# A nanobody against the strands of a DUF1579 protein

A methionine sits among the charged and polar side chains on the strands of this DUF1579 domain-containing protein, and the starting nanobody reached it with both CDR2 and CDR3. Every structure and every effect on binding described here came from computation, not from measurement.

Target sequence: MKKILTIFAVLNLAIIPQSQASLADKIAEAEAEWIVGIWEGDIDGNKVILTYWWAIKDHVLASHFKSNDTETYSLISLNAETDEVEQTGYDNKGRKQTGSWGPKDDMPMLTLTRKDDSGNTNSMGVAFRRIDQNNIELQIYRVDADGTVADFSEFSMEMKRAKGKKI

Starting nanobody: EVQLVESGGGVVQPGGSLRLSCAASGSTFSNSLMAWYRQAPGKQRELVALIDFLENTVSADSVKGRFTISRVNAKDTVYLQMNSLRPEDTALYYCYMLDLNSSSDSDYWGQGTLVTVSS

The two are predicted to dock like this:
Amino acid sequence: MKKILTIFAVLNLAIIPQSQASLADKIAEAEAEWIVGIWEGDIDGNKVILTYWWAIKDHVLASHFKSNDTETYSLISLNAETDEVEQTGYDNKGRKQTGSWGPKDDMPMLTLTRKDDSGNTNSMGVAFRRIDQNNIELQIYRVDADGTVADFSEFSMEMKRAKGKKI
Amino acid sequence: EVQLVESGGGVVQPGGSLRLSCAASGSTFSNSLMAWYRQAPGKQRELVALIDFLENTVSADSVKGRFTISRVNAKDTVYLQMNSLRPEDTALYYCYMLDLNSSSDSDYWGQGTLVTVSS
Repeated sequence: MKKILTIFAVLNLAIIPQSQASLADKIAEAEAEWIVGIWEGDIDGNKVILTYWWAIKDHVLASHFKSNDTETYSLISLNAETDEVEQTGYDNKGRKQTGSWGPKDDMPMLTLTRKDDSGNTNSMGVAFRRIDQNNIELQIYRVDADGTVADFSEFSMEMKRAKGKKI
Repeated sequence: EVQLVESGGGVVQPGGSLRLSCAASGSTFSNSLMAWYRQAPGKQRELVALIDFLENTVSADSVKGRFTISRVNAKDTVYLQMNSLRPEDTALYYCYMLDLNSSSDSDYWGQGTLVTVSS
């Protein structure tokens, strides 16, 4: 009263937990942690200030752009469904600005996008080249309607890290 | 192929106002950076005000609160409203455009419009 059983090796399907990446993980993968801080520069002698700080540690980066006329506050977060690093901001007249972060070569690049009155998509790339711990170069790139970034920047400016303060 | 035509310059007394206009042709104006520069006799050309396609602006400290840059994309036109004019604002005012849709020549200058502020 004993059956002879042929034993097959059964591979158990392992359920591998999927961890969700944080915005901090994305920044670390890009080696772009240095972006946090206060950056001072100028456009033809006119001071501008660009500040990045953690509004919510590891998950929400905030930014503040200030010229003598314009002030924009933005939030940067990871969209876990698309794996896109998204930016949304509002200026000192309540106008909305949107963009996304991605690479341009080894540089983090913000692509700012707006539809015009005819429904065409207008875009501009802002790439951040690290010179050293305290010095960067912002580079402005053409971005066409299909998202293709030009090979060469149209304009660049140096920015220097301001000493001493987190926001 | 892109042409920038300034207008609205003239002679005005101190404390007066002028509105400069710059009409663009031959480009996709809505995806551009627009600016006004000025050059007084014997001086270097300087930025007065800049406006991007998101309408972020940068203005010179010397004109903040007196001059306002604006744009109307439907008219392919950028404006400079100049209030509380001073003799030191006397200059040739140039329109500048950086066209973010062009793959070759990307920046353009107008021929200028003269602003004279004198008593």

Numbering is sequential along each chain and follows no antibody scheme. The methionine is target Met124. Each trial altered the best design so far, called the parent.

## The CDR3 and CDR1 contacts

Trial 1 combined S102L and S106A in CDR3. The backbone of Ser102 had hydrogen-bonded to target Arg142, and the side chain of Ser106 to target Glu154. Next to the parent, the variant was predicted to bind better, and it was carried forward. Leu102 lay against target Arg142, Asp144, Thr148 and Ala150, while Ala106 only grazed Arg142 and Glu154. Binder Asn101 took over the backbone bond to Arg142, and some polar contacts shifted or disappeared in CDR2. Leucine's broader coverage of the target loop may explain the gain, though neither substitution was tested alone.

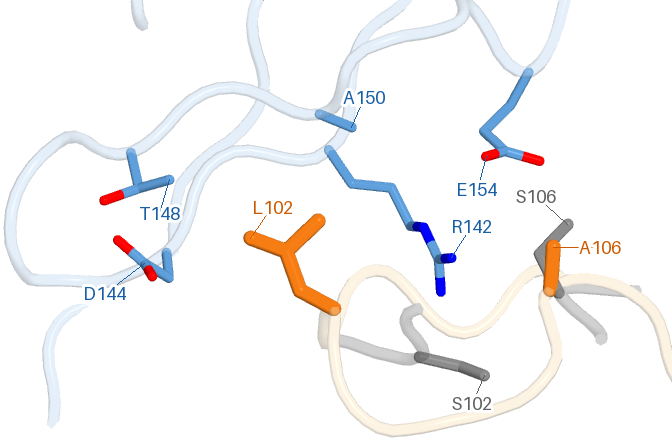
S102L and S106A, with old side chains in gray, new ones in orange, and target Arg142, Asp144, Thr148, Ala150 and Glu154 in blue. Throughout, dashed lines are the polar contacts of just the one model drawn; some don't hold up in repeat predictions, and the text doesn't count them.

Trial 2 made N31S in CDR1, where Asn31 had rested on target Asn122. The substitution seemed strongly unfavorable to predicted binding. The complex could not be modelled reliably. Serine may be too short to maintain the contact, but that hardly explains so large an effect.

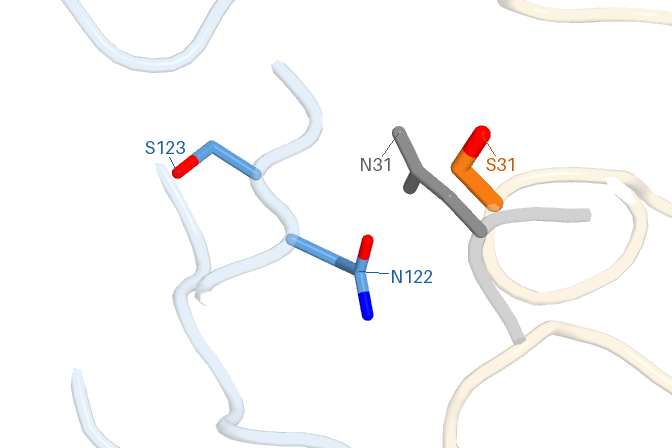
N31S beside target Asn122 and Ser123.

Trial 3 paired N101Y with L102W, replacing the asparagine bonded to target Arg142 and the leucine covering that loop. By the prediction, this variant may well bind far less tightly than the parent. No dependable binding arrangement emerged. Adjacent aromatic rings might have crowded the loop, although either could have been responsible.

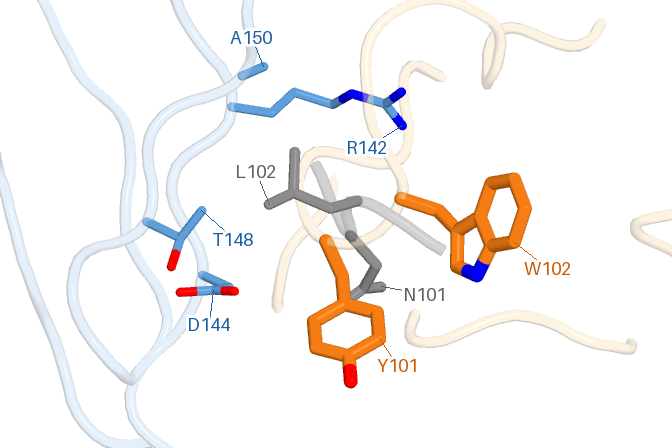
N101Y and L102W, laid onto the parent's pose, with target Arg142, Asp144, Thr148 and Ala150.

Trial 4 introduced L98R in CDR3, where Leu98 had leaned on target Glu154. Relative to the parent, this made the nanobody a much poorer predicted binder. One might expect arginine to pair with the glutamate, but its placement was too uncertain to tell. The position perhaps needs a nonpolar side chain of leucine's size and shape.

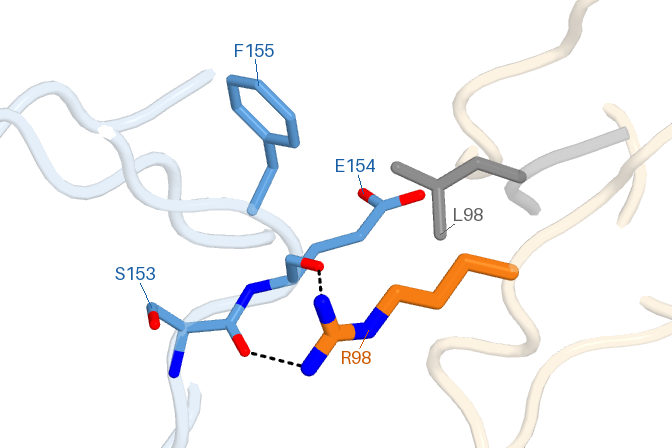
L98R near target Ser153, Glu154 and Phe155.

## The CDR2 strand and the flanks of CDR3

Trial 5 combined T57S and N101D. Thr57 had hydrogen-bonded to target Ser67 and Thr70 through its backbone, and to Thr70 through its hydroxyl; Asn101 had made the backbone bond to target Arg142. The variant was computed to bind far better than the parent and replaced it. Both new residues kept those bonds, and the additions appeared in the framework: binder Glu46 met target Asp44, and the backbone of binder Leu47 bonded to target Asp44 and Asn46. The nanobody may have settled more closely against that edge, but the local contacts did not reveal which substitution mattered.

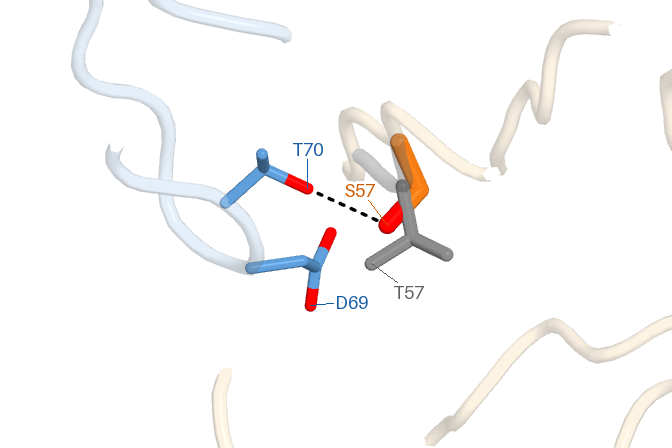
T57S with target Asp69 and Thr70.

Trial 6 made D107V at a CDR3 position with no persistent target contact. Placed in the parent, it appeared favorable to predicted binding and was kept. Val107 only brushed target Glu154, so relief of repulsion between acidic side chains seems a likelier reason than new packing.

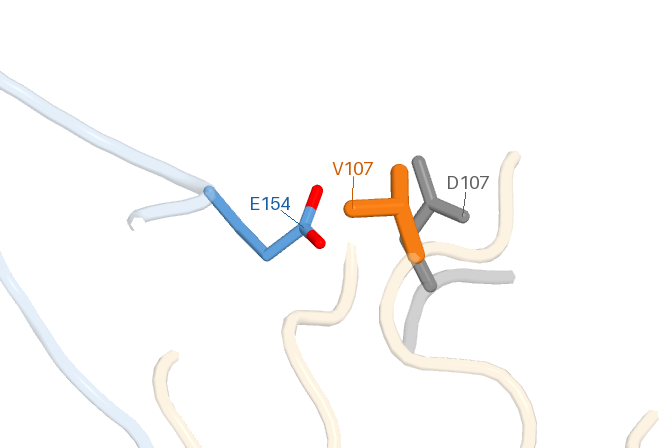
D107V near target Glu154.

Trial 7 joined E55Q with V107Y. Glu55 had formed a salt bridge with target Arg95, and Val107 had lightly touched target Glu154. The calculation suggested that this variant may well bind less tightly than the parent. Gln55 stayed against Arg95 without the salt bridge, and Tyr107 found no steady partner. Binder Phe53 also lost target Leu112, and binder Ala60 lost target Gly45. The missing charge pair is a plausible cause, but the tyrosine could have contributed.

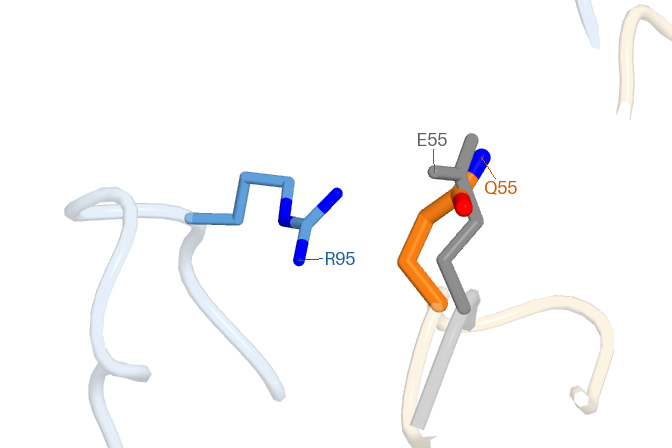
E55Q beside target Arg95.

Trial 8 made S57G, removing the hydroxyl that bonded to target Thr70. The result was an equivalent predicted binder, and the parent was retained. Gly57 preserved the backbone bonds to target Ser67 and Thr70, suggesting that this position works mainly through its main chain.

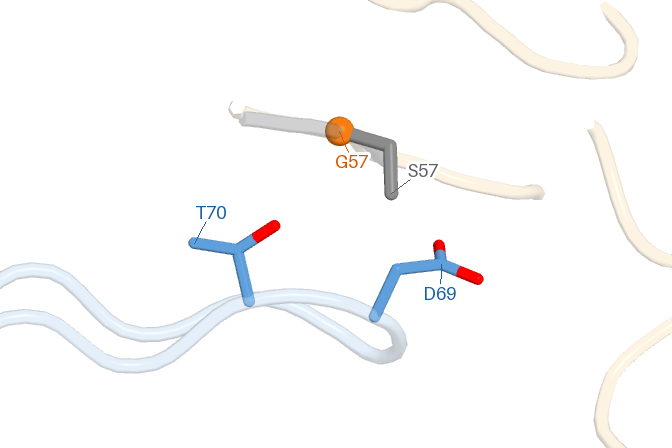
S57G with target Asp69 and Thr70.

## Around the CDR2 tip

Trial 9 combined F53A and N56R. Phe53 had spread across target Leu112, Thr113, Arg114, Asn122, Ser123 and Met124, while Asn56 had hydrogen-bonded to target Gln97. Next to the parent, the variant was predicted to bind far worse. Ala53 scarcely reached Arg114 and Asn122, Arg56 lay on target Thr70 without the Gln97 bond, and binder Ser59 lost its backbone bond to target Asn46. Removing a ring that spanned neighboring strands was probably costly, though its effect cannot be separated from the arginine's.

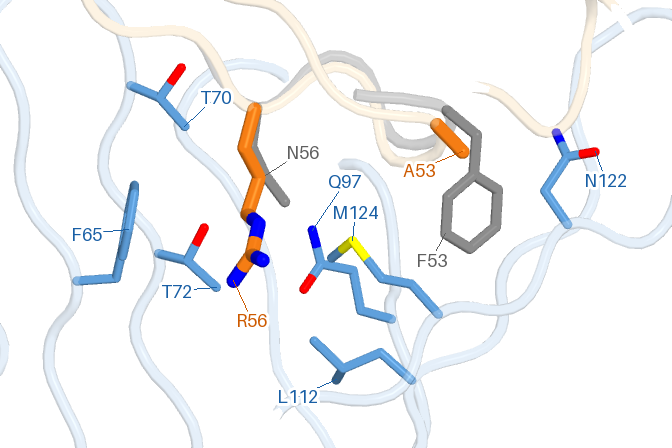
F53A and N56R among target Phe65, Thr70, Thr72, Gln97, Leu112, Asn122 and Met124.

Trial 10 paired L54G with V107I. Leu54 had nestled against target Gln97, Leu112 and Arg114, and Val107 had grazed target Glu154. Together the substitutions seemed highly unfavorable to modelled binding. Gly54 made only glancing contact with target Arg95 and Arg114, and framework packing on target Asp44 was lost, despite some new contacts in CDR2. Since Ile107 behaved much like valine, I suspect the lost bulk and added flexibility at position 54, although L54G was not tested alone.

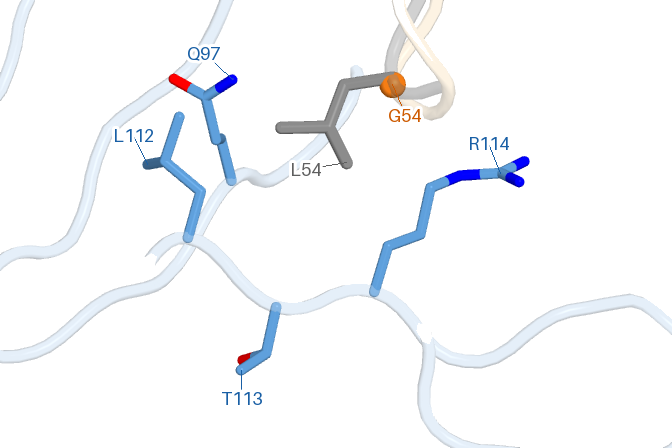
L54G with target Gln97, Leu112, Thr113 and Arg114.

Trial 11 made V58T, where Val58 had contacted target Asn46 and Ser67. Taken alone, this variant may well bind as tightly as the parent, according to the prediction, and it was not adopted. Thr58 retained only the Asn46 contact, its similar branched shape apparently being sufficient.

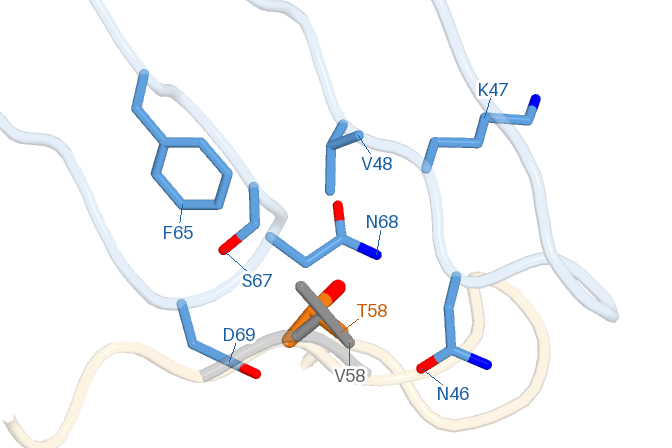
V58T amid target residues including Asn46, Val48, Phe65 and Ser67.

Trial 12 introduced L54P and L102P, replacing the leucines that rested on the target's Leu112 patch and Arg142 loop, respectively. Relative to the parent, they made a far poorer predicted binder. No trustworthy pose remained to inspect. Proline restricts the backbone and lacks leucine's reach, so either binder loop might have lost its fit.

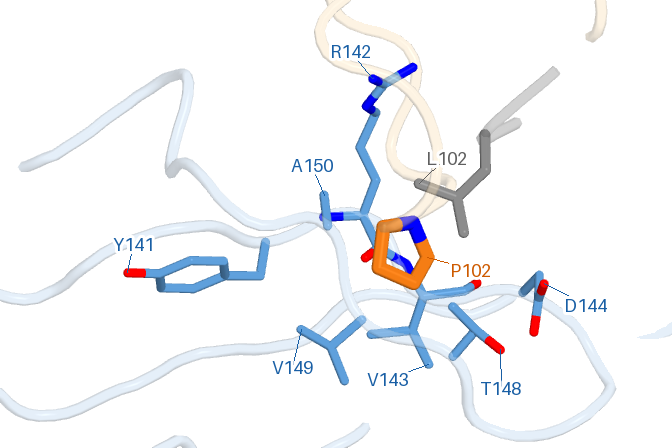
L102P, laid onto the parent's pose, near target Arg142, Asp144, Thr148 and Ala150.

Trial 13 made E55D, shortening the side chain paired with target Arg95. The variant was expected to bind about as well as the parent, which stayed in place. Asp55 kept both the packing and the salt bridge, consistent with charge mattering more than length here.

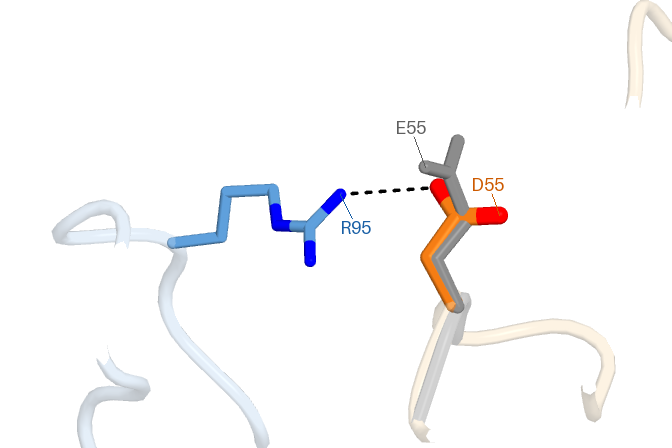
E55D beside target Arg95.

## The CDR3 base

Trial 14 made Y96W, where Tyr96 had skimmed target Glu154 and Phe155. The substitution seemed inconsequential for predicted binding and was not kept. Trp96 packed against Phe155, and binder Leu100 gained target Arg142. At target Met124, binder Leu33 came into contact as binder Asp52 withdrew. These changes may have been too small to matter, or may have offset one another.

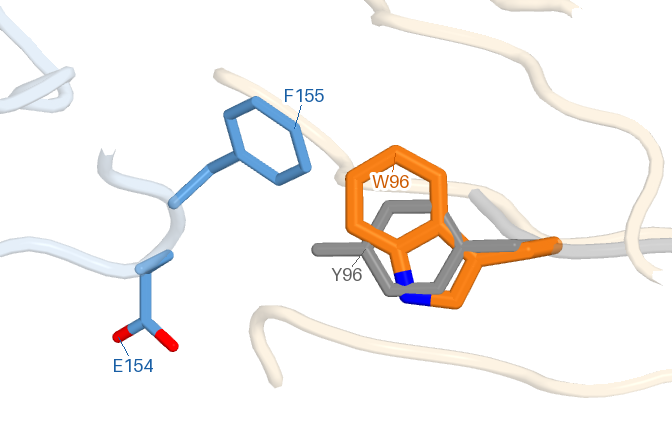
Y96W with target Glu154 and Phe155.

Trial 15 combined L98V and L100Y, whose leucines had lain on target Glu154 and Met124, respectively. On the computed evidence, the variant may well bind much less tightly than the parent. It gave no reliable complex. Valine might have fallen short, or tyrosine might have been too bulky, but there were no contacts to decide between them.

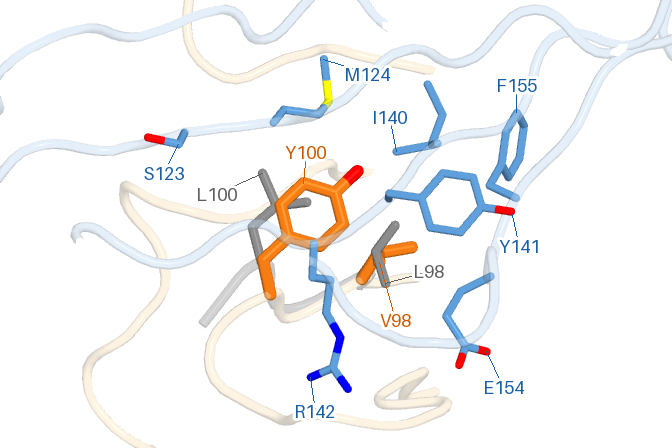
L98V and L100Y, laid onto the parent's pose, near target Met124, Ile140, Arg142, Glu154 and Phe155.

## The whole interface

The best design came from trial 6 and carried T57S, N101D, S102L, S106A and D107V. It was predicted to bind far better than the start, with a confidently modelled interface.

Final nanobody: EVQLVESGGGVVQPGGSLRLSCAASGSTFSNSLMAWYRQAPGKQRELVALIDFLENSVSADSVKGRFTISRVNAKDTVYLQMNSLRPEDTALYYCYMLDLDLSSDAVYWGQGTLVTVSS

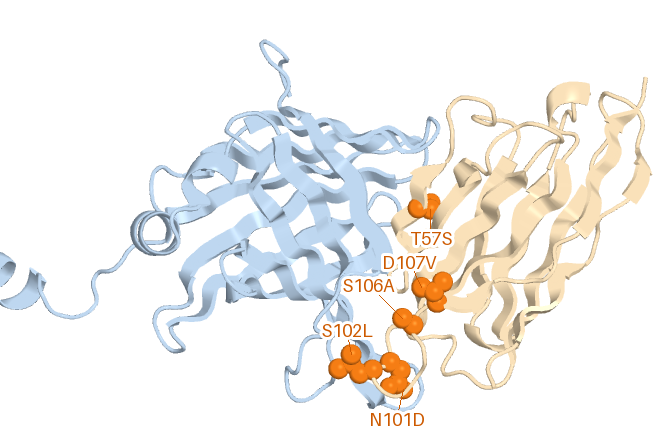
The final complex, with the target in pale blue, the nanobody in pale orange and side chains that differ from the start as orange spheres.

The predictions favored a binder with large hydrophobic side chains at the CDR2 tip, Phe53 and Leu54, over target Leu112 and Arg114, with the ring reaching Met124. Next to them, either acidic residue served at position 55, opposite target Arg95. Serine or glycine at 57 and valine or threonine at 58 suited a stretch held largely by backbone bonds. In CDR3, the favored pattern was leucine at 98, 100 and 102, against target Glu154, Met124 and the Arg142 loop, with valine preferred to aspartate at 107.

The clearest things to avoid were serine at binder position 31 and arginine at 98. On the less certain evidence of paired substitutions, the predictions also disfavored stripping the CDR2 tip, neutralizing position 55, and exchanging the contact leucines for proline or bulky aromatics.